# Reading a minibinder against a DUF2789 protein

The target, a DUF2789 domain-containing protein from Pseudomonadota: MELPLHSMGNLFAQLGLPSDEAAIDGFIAAHAPLSDGMPLASAPFWSPAQARFLREEILEDADWAEVIDQLNVRLHS

The starting design, an 88-residue minibinder: DEEEFDEEEEELLELFYSSGSREQVIRIIYRRIRRYKRILKELRRILERYENGSMSREEYKATLLERLAAQRSIRRLKRIIAIILAAD

Modelled complex:
């Protein structure tokens, strides 16, 4: 198993959220599924700073893009 | 598996050790990374269709999974660059 620099735990910590596996699972359970047609960064539960971070990292295909796509899949279940 | 080299990684390492040319193999790797980055841009453009209702949730998720595969490939290729640069 590879240890990525940009793990899901690290993403949640970057967003200022509890970042252990149980907290991540609980977050996803509480908010999935997002409304049909709703992009990840448009969800109403993000702060303005969180939404901006997600939007910019997605648009730039930056280092966080992979784990953000993973979160996006999980929230659109 | 993330712990083992996949077929592409093994191919590139074998090419490095057989050719002795760090620069040749790195050039090949960057060309492959550039191709994957073009794929990612195309898929991102396709994902924009979700906001305007032109794409189903199932199609959206499938496209995200395609992006994840390309992103994994880029990450694995960058790992090979690091190995080659560190080799004696």
């Amino acid at each position: 198993m590879e240890l990525p620099l940009h793990s899901m735990g690290n993403l949640f910590a970057q967003l200022g959220l509890p970042s252990d596996e149980a907290a991540i699972d609980g977050f996803i359970a509480a908010h999935a599924p997002l409304s049909d047609g709703m992009p990840l960064a448009s969800a109403p539960f993000w702060s303005p700073a969180q939404a901006r971070f997600l939007r910019e990292e997605i648009l730039e295909d930056a280092d966080w893009a992979e784990v953000i796509d993973q979160l996006n899949v999980r929230l659109h279940s | 598996d993330e712990e083992e080299f996949d077929e592409e990684e093994e191919e590139l390492l074998e090419l490095f050790y057989s050719s002795g040319s760090r620069e040749q193999v790195i050039r090949i790797i960057y060309r492959r990374i550039r191709r994957y980055k073009r794929i990612l841009k195309e898929l991102r453009r396709i994902l924009e269709r979700y906001e305007n209702g032109s794409m189903s949730r199932e199609e959206y998720k499938a496209t995200l999974l395609e992006r994840l595969a390309a992103q994994r490939s880029i990450r694995r290729l960058k790992r090979i660059i690091a190995i080659i640069l560190a080799a004696d």

The site joins two target loops, around L34–P39 and L59–D61, to a helical face running from A65 to H76. It mixes acidic side chains with nonpolar patches and exposed backbone, and the binder meets it mainly with its second and third helices.

None of these binders has been made or tested, so every structure and outcome is computed. Each variant is compared with the parent, the best design so far, and all mutations are in the binder.

## 1. L64Y and R79K

In your view, is L64Y with R79K a gain or a loss for binding?

Prediction: Seemingly a large loss, and the variant cannot be placed reliably on the target. In the parent, helix 3 sets L64 against target N72 and V73, while binder R79 has no stable partner. Tyrosine may be too bulky there, though the pair leaves the cause open.

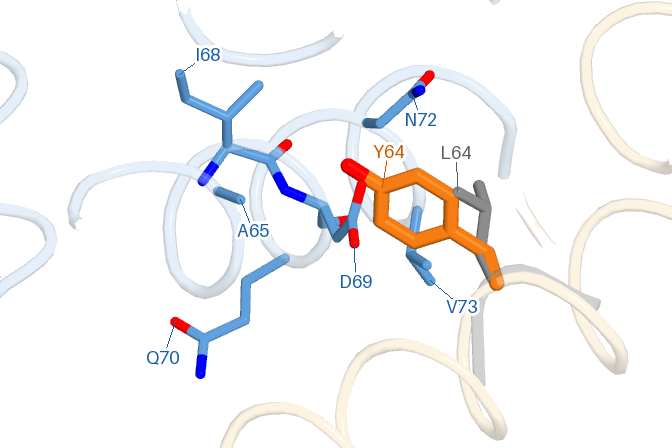
L64Y, overlaid on the parent's pose near target D69, N72 and V73, with the old side chain gray, the new one orange and target residues blue. Dashes in these pictures mark polar contacts in a single prediction; the text goes by what most predictions agree on, which may be fewer bonds.

## 2. R57V and R75Y

Would you expect R57V with R75Y to destabilise the complex?

Prediction: Yes, probably severely, with no dependable pose. On the parent's helix 3, R57 hydrogen-bonds to the backbone of target L34, and R75 forms a salt bridge with target E66. Valine cannot donate that bond and tyrosine lacks the charge, so either loss could matter.

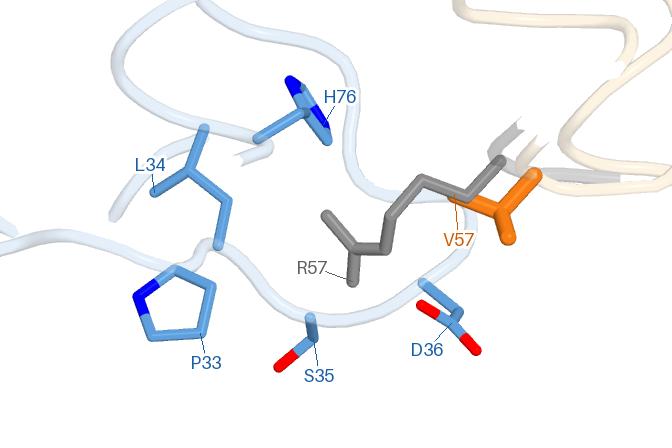
R57V beside target L34, S35 and H76.

## 3. E51A and Q71H

Do E51A and Q71H leave binding unchanged?

Prediction: No, binding goes up. On helix 2, alanine touches target P39 as glutamate did, without bringing a negative charge to an acidic target. On helix 3, histidine retains glutamine's contact with target E66 and hydrogen bond to D69, and adds A65. Binder R44 gains a bond to target I58's backbone, while binder L68 leaves target E66. Either mutation could be responsible, and both enter the parent.

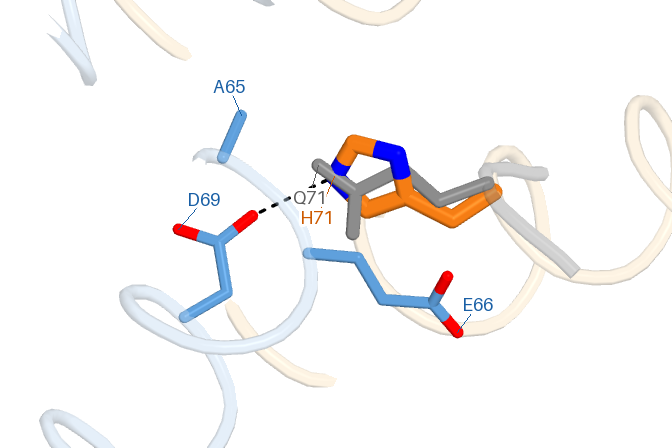
Q71H beside target A65, E66 and D69.

## 4. R57K and H71L

Tell me if R57K with H71L compromises binding.

Prediction: Yes, badly, and no trustworthy pose emerges. Lysine keeps the charge of binder R57 but is shorter and may miss target L34's backbone. Leucine cannot make binder H71's hydrogen bond to target D69. This variant alone cannot separate the two.

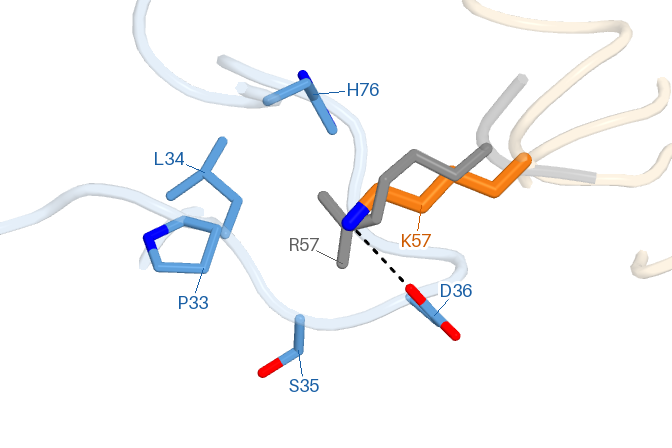
R57K beside target L34, S35 and H76.

## 5. R72S

Is R72S a gain or a loss, would you say?

Prediction: Seemingly a wash. Neither arginine nor serine at this helix 3 position holds a steady target contact, so there is apparently little to lose. The parent keeps R72.

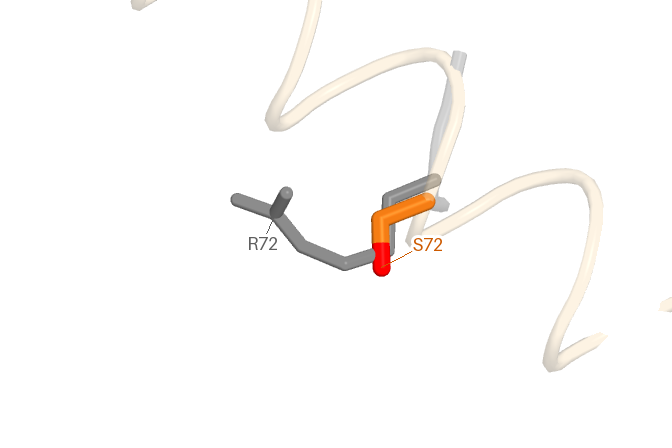
R72S, with no target residue near enough to show.

## 6. Y60R

Would you expect Y60R to destabilise the complex?

Prediction: Yes, probably by a wide margin. The helix 3 tyrosine lies against target N72 and H76 and hydrogen-bonds to N72. Arginine keeps H76 but abandons N72 and bonds to target G37's backbone, while binder Y50 loses its hold on target G37 and M38. The new bond seems to come at a neighbour's expense.

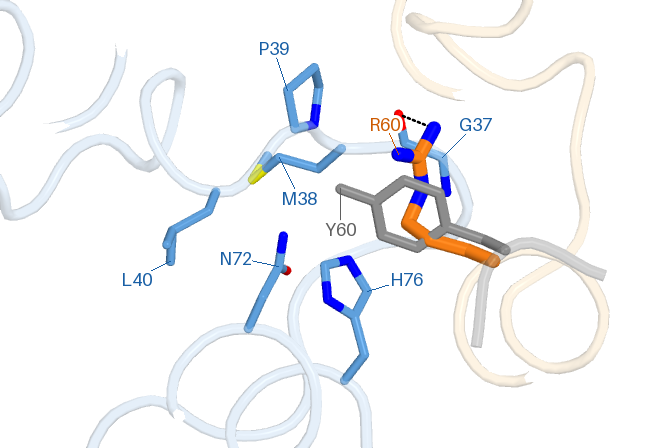
Y60R among target G37, M38, N72 and H76.

## 7. Y50G

Does Y50G leave binding unchanged?

Prediction: No, it falls steeply. From helix 2, the tyrosine covers target G37, M38, P39 and H76 and hydrogen-bonds to G37's backbone. Glycine only grazes G37. Binder R44, R57 and Y60 also lose their polar links to target D61, L34 and N72, respectively, suggesting that the ring steadies the wider interface. Glycine may also weaken the helix.

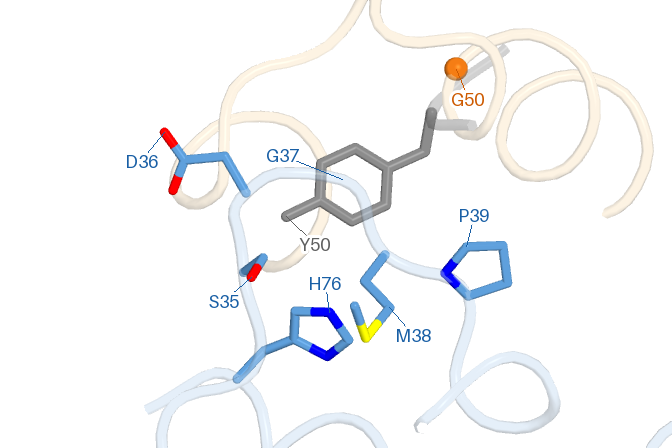
Y50G beside target G37, M38, P39 and H76.

## 8. L68I

Tell me if L68I compromises binding.

Prediction: It doesn't; it strengthens it. Both isomers rest against target D69 and Q70, so the difference appears elsewhere on helix 3. Binder L64 reaches target D69, binder R72 forms a salt bridge with target E66, and binder H71 touches target D61 while giving up its bond to D69. Branching nearer the backbone may seat the helix differently. I68 is carried forward.

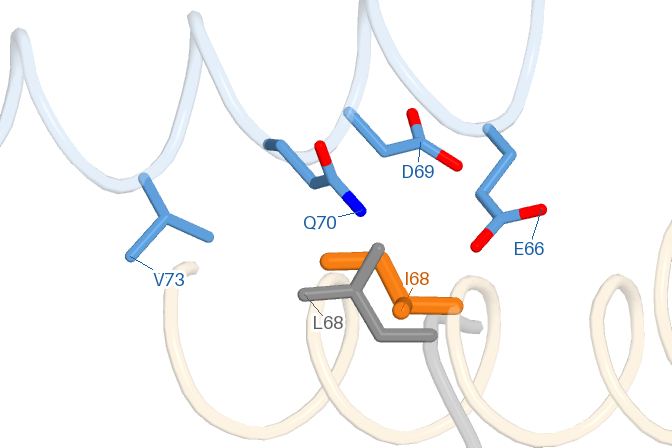
L68I beside target E66, D69, Q70 and V73.

## 9. R44L and R79Y

Do you take R44L with R79Y for a gain or a loss?

Prediction: Seemingly neither. On helix 2, leucine preserves arginine's contact with target I58 and L59 but drops the bond to L59's backbone and the salt bridge with D61. Binder Y79 touches target M1, where arginine had no steady partner. Nonpolar contact may suffice at binder position 44, unless the tyrosine compensates. The parent stands.

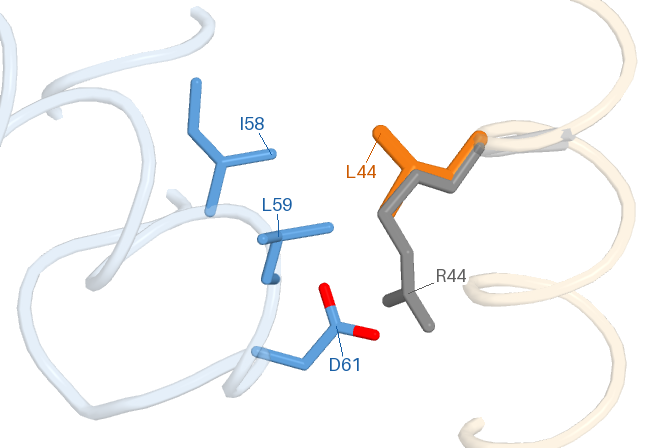
R44L beside target I58, L59 and D61.

## 10. L40K and H71F

Would you expect L40K with H71F to destabilise the complex?

Prediction: Yes, it likely does. Binder L40, on helix 2, leans on target D61, which lysine scarcely reaches despite its complementary charge. Phenylalanine keeps histidine's contacts with target A65 and E66 but loses D61. Binder R44's salt bridge to target D61 also goes, as does binder R67's packing against target D69. Loosening around that first aspartate is a plausible cause.

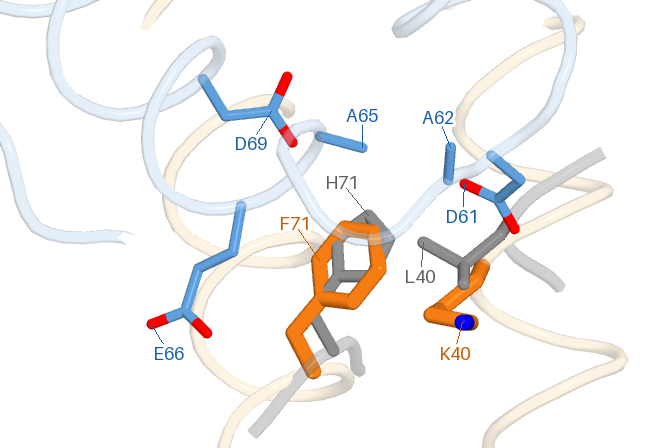
H71F and L40K near target D61, A65 and E66.

## 11. L64F and I68M

Do L64F and I68M leave binding unchanged?

Prediction: No, it drops sharply, and the pose becomes uncertain. In the parent, these residues sit a helical turn apart and together cover target D69, Q70, N72 and V73. Both replacements are hydrophobic but reach farther, so shape may matter here as much as polarity.

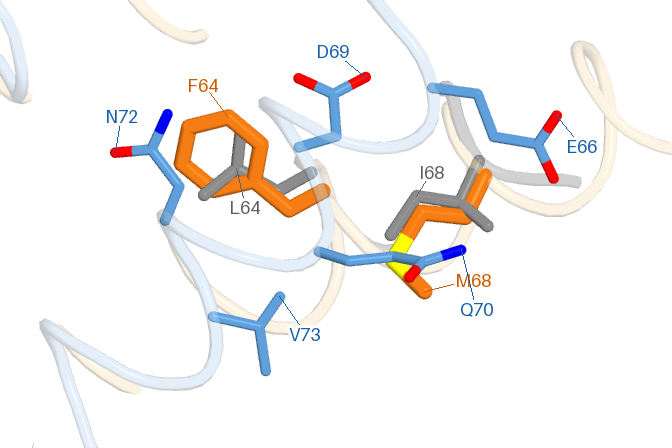
L64F and I68M facing target D69, Q70, N72 and V73.

## 12. I74V

Tell me if I74V compromises binding.

Prediction: No, binding is essentially intact. Neither side chain at this helix 3 position steadily touches the target, which may explain why removing one carbon matters little. The parent keeps I74.

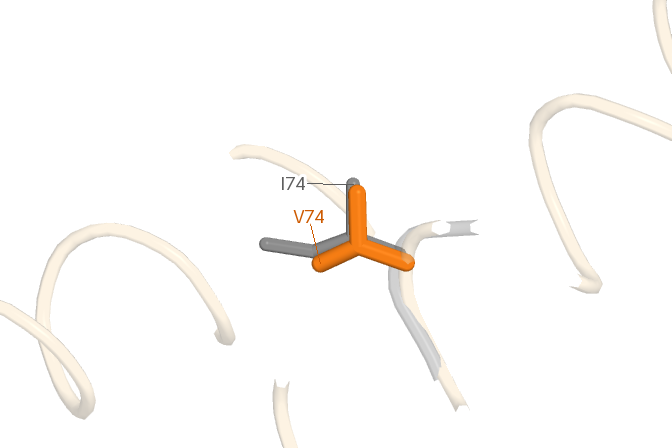
I74V, with no target residue close enough to draw.

## 13. R44F and R57I

Which is R44F with R57I, a gain or a loss?

Prediction: Seemingly a large loss. Phenylalanine stays against target I58 and L59 but sheds arginine's polar links to L59 and D61. Isoleucine retains target H76 but loses the bond to L34's backbone. Binder R67 and H71 also let go of target D61. Since variant 9 tolerates losing R44's polar links, suspicion falls on R57I, although phenylalanine's bulk could contribute.

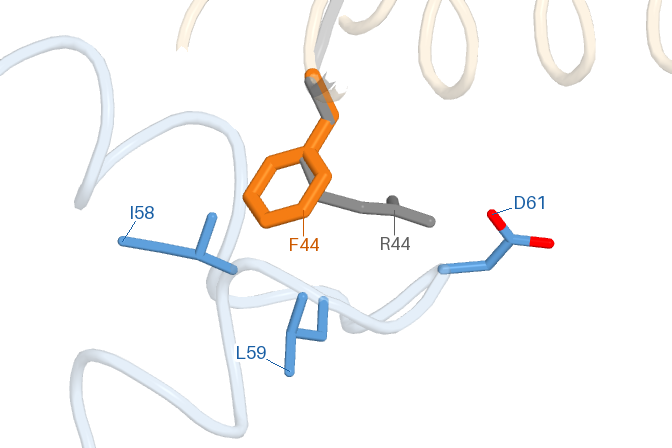
R44F beside target I58, L59 and D61.

## 14. R44L and H71L

Would you expect R44L with H71L to destabilise the complex?

Prediction: No, the complex is likely stabilised. Binder L44 keeps target I58 and L59 without arginine's polar links. Binder L71 covers target D61, A65 and E66 as histidine did, and in this parent there is no histidine hydrogen bond to forfeit. Binder K37 now forms a salt bridge with target D61, while binder R67 trades its own bridge there for a bond to target I58's backbone.

The leucines may supply packing while neighbours take over the polar work. Neither is tested alone, and both are carried forward. In hindsight, R57K looks the likelier culprit in variant 4, though the parent differs.

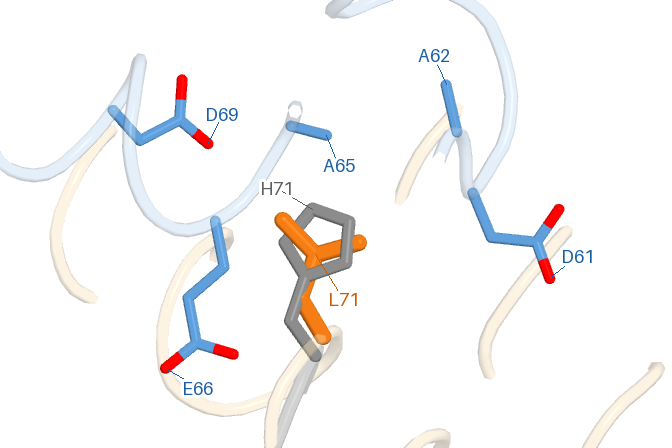
H71L beside target D61, A65 and E66.

## 15. K37S and K61L

Do K37S and K61L leave binding unchanged?

Prediction: No, it goes down. Serine on helix 2 loses lysine's contact and salt bridge with target D61. Leucine on helix 3 keeps target H76 and adds V73, but binder R57, L71 and R72 lose packing against target H76, D61 and E66, respectively. The added nonpolar contact apparently cannot offset these losses.

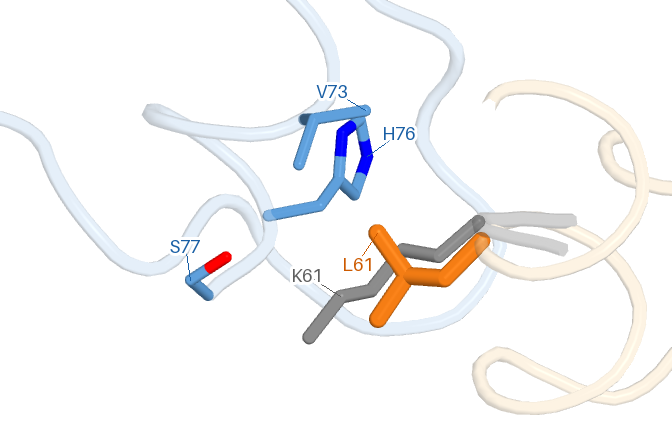
K61L beside target V73, H76 and S77.

## 16. I68H and R72K

Tell me if I68H with R72K compromises binding.

Prediction: Yes, heavily. Histidine leaves isoleucine's place against target D69 and Q70 and touches E66 instead. Lysine only brushes target E66, where arginine both packs and forms a salt bridge. Binder R72 is dispensable in variant 5, but that is before it gains this partner, so either mutation may contribute.

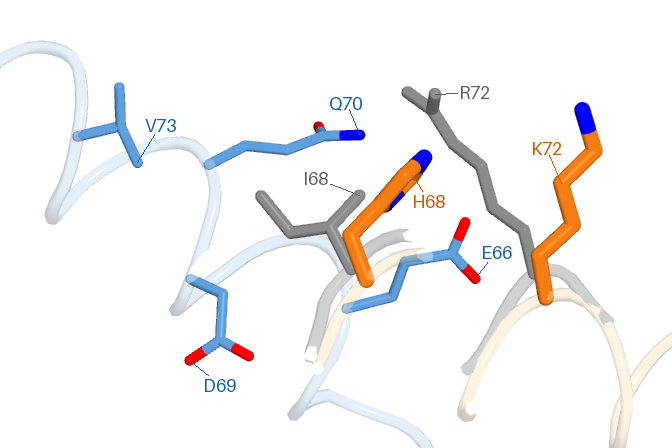
I68H and R72K near target E66, D69 and Q70.

## 17. L44A and I68S

In your view, is L44A with I68S a gain or a loss?

Prediction: Seemingly a large loss, with no reliable pose. The parent's L44 covers target I58 and L59, and its I68 covers target D69 and Q70. Shrinking both probably removes nonpolar support from two helices at once.

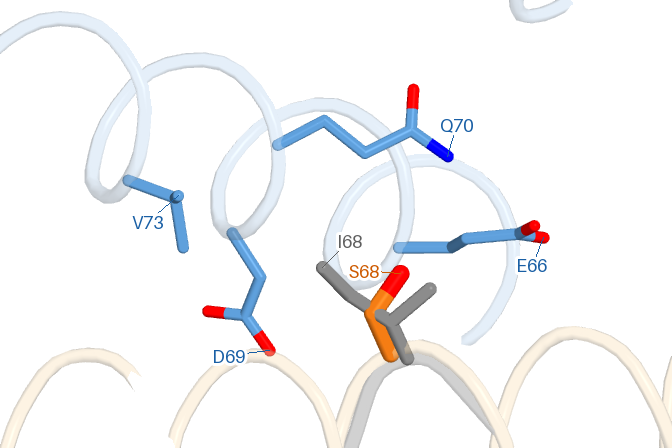
I68S near target D69, Q70 and V73.

## 18. Y50L and Y60L

Would you expect Y50L with Y60L to destabilise the complex?

Prediction: Yes, probably greatly. Binder L50 keeps none of tyrosine's contacts with target G37–P39 and H76. Binder L60 retains target H76 but loses N72 and its hydrogen bond. Binder I68 picks up target E66, apparently a poor exchange. Leucine is hydrophobic but offers neither a broad ring nor a hydroxyl.

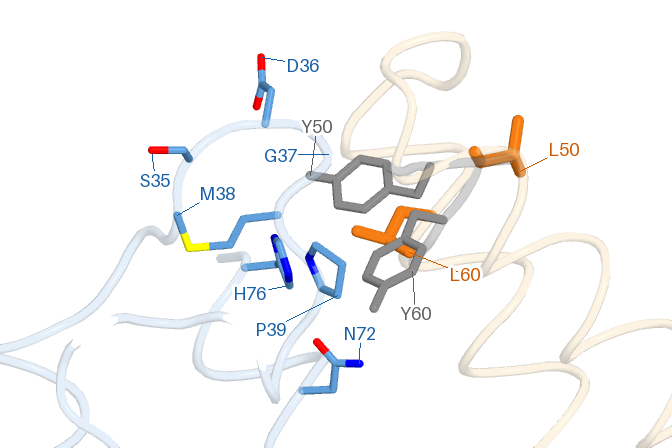
Y50L and Y60L near target G37, P39, N72 and H76.

## 19. F5P

Does F5P leave binding unchanged?

Prediction: Yes, more or less. This position lies in a loop near the binder's N terminus, and neither residue steadily touches the target. The parent keeps F5.

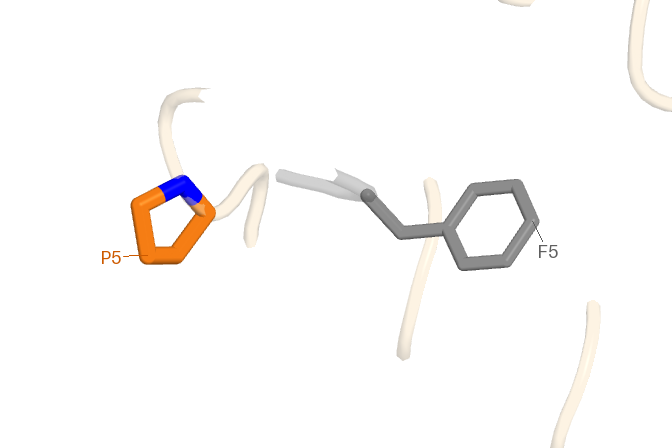
F5P, with the old binder overlaid on the new pose and no target residue near enough to show.

## What the target wants

The best design overall is variant 14: DEEEFDEEEEELLELFYSSGSREQVIRIIYRRIRRYKRILKELLRILERYANGSMSREEYKATLLERIAALRSIRRLKRIIAIILAAD

It differs from the start by R44L, E51A, L68I and Q71L. Its interface is confidently modelled, and its predicted binding is far better.

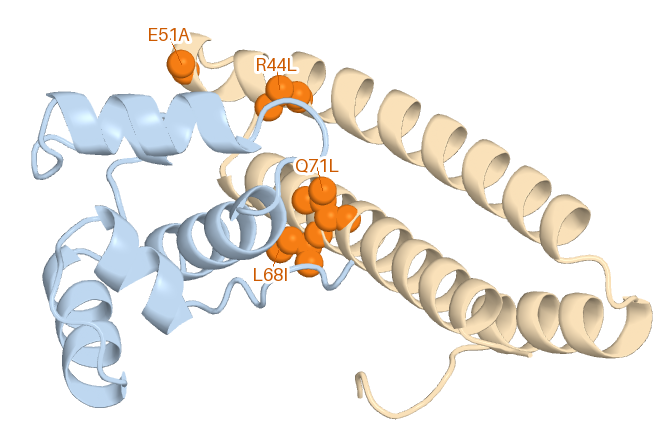
The final complex, with the target pale blue, the binder pale orange and side chains that differ from the start as orange spheres.

The predictions favor tyrosines at binder positions 50 and 60, combining broad packing with hydrogen bonds to target G37 and N72. They also favor binder R57, bonded to target L34's backbone. Every variant replacing it fares much worse, though always with a second mutation.

Medium-sized aliphatic residues suit the other packing positions: binder L44 on target I58 and L59, binder L64 and I68 along target D69–V73, and binder L40 and L71 around target D61. Alanine suffices at binder position 51. The target's acids are met by positive charges, with binder K37 and K78 at D61, binder R67 at D69, and binder R72 and R75 at E66.

The predictions argue against replacing either tyrosine, putting rings at binder position 64, or swapping I68 for a longer or polar residue, although much of this evidence comes from paired mutations. They also caution against assuming that lysine can stand in for an arginine engaged with the target.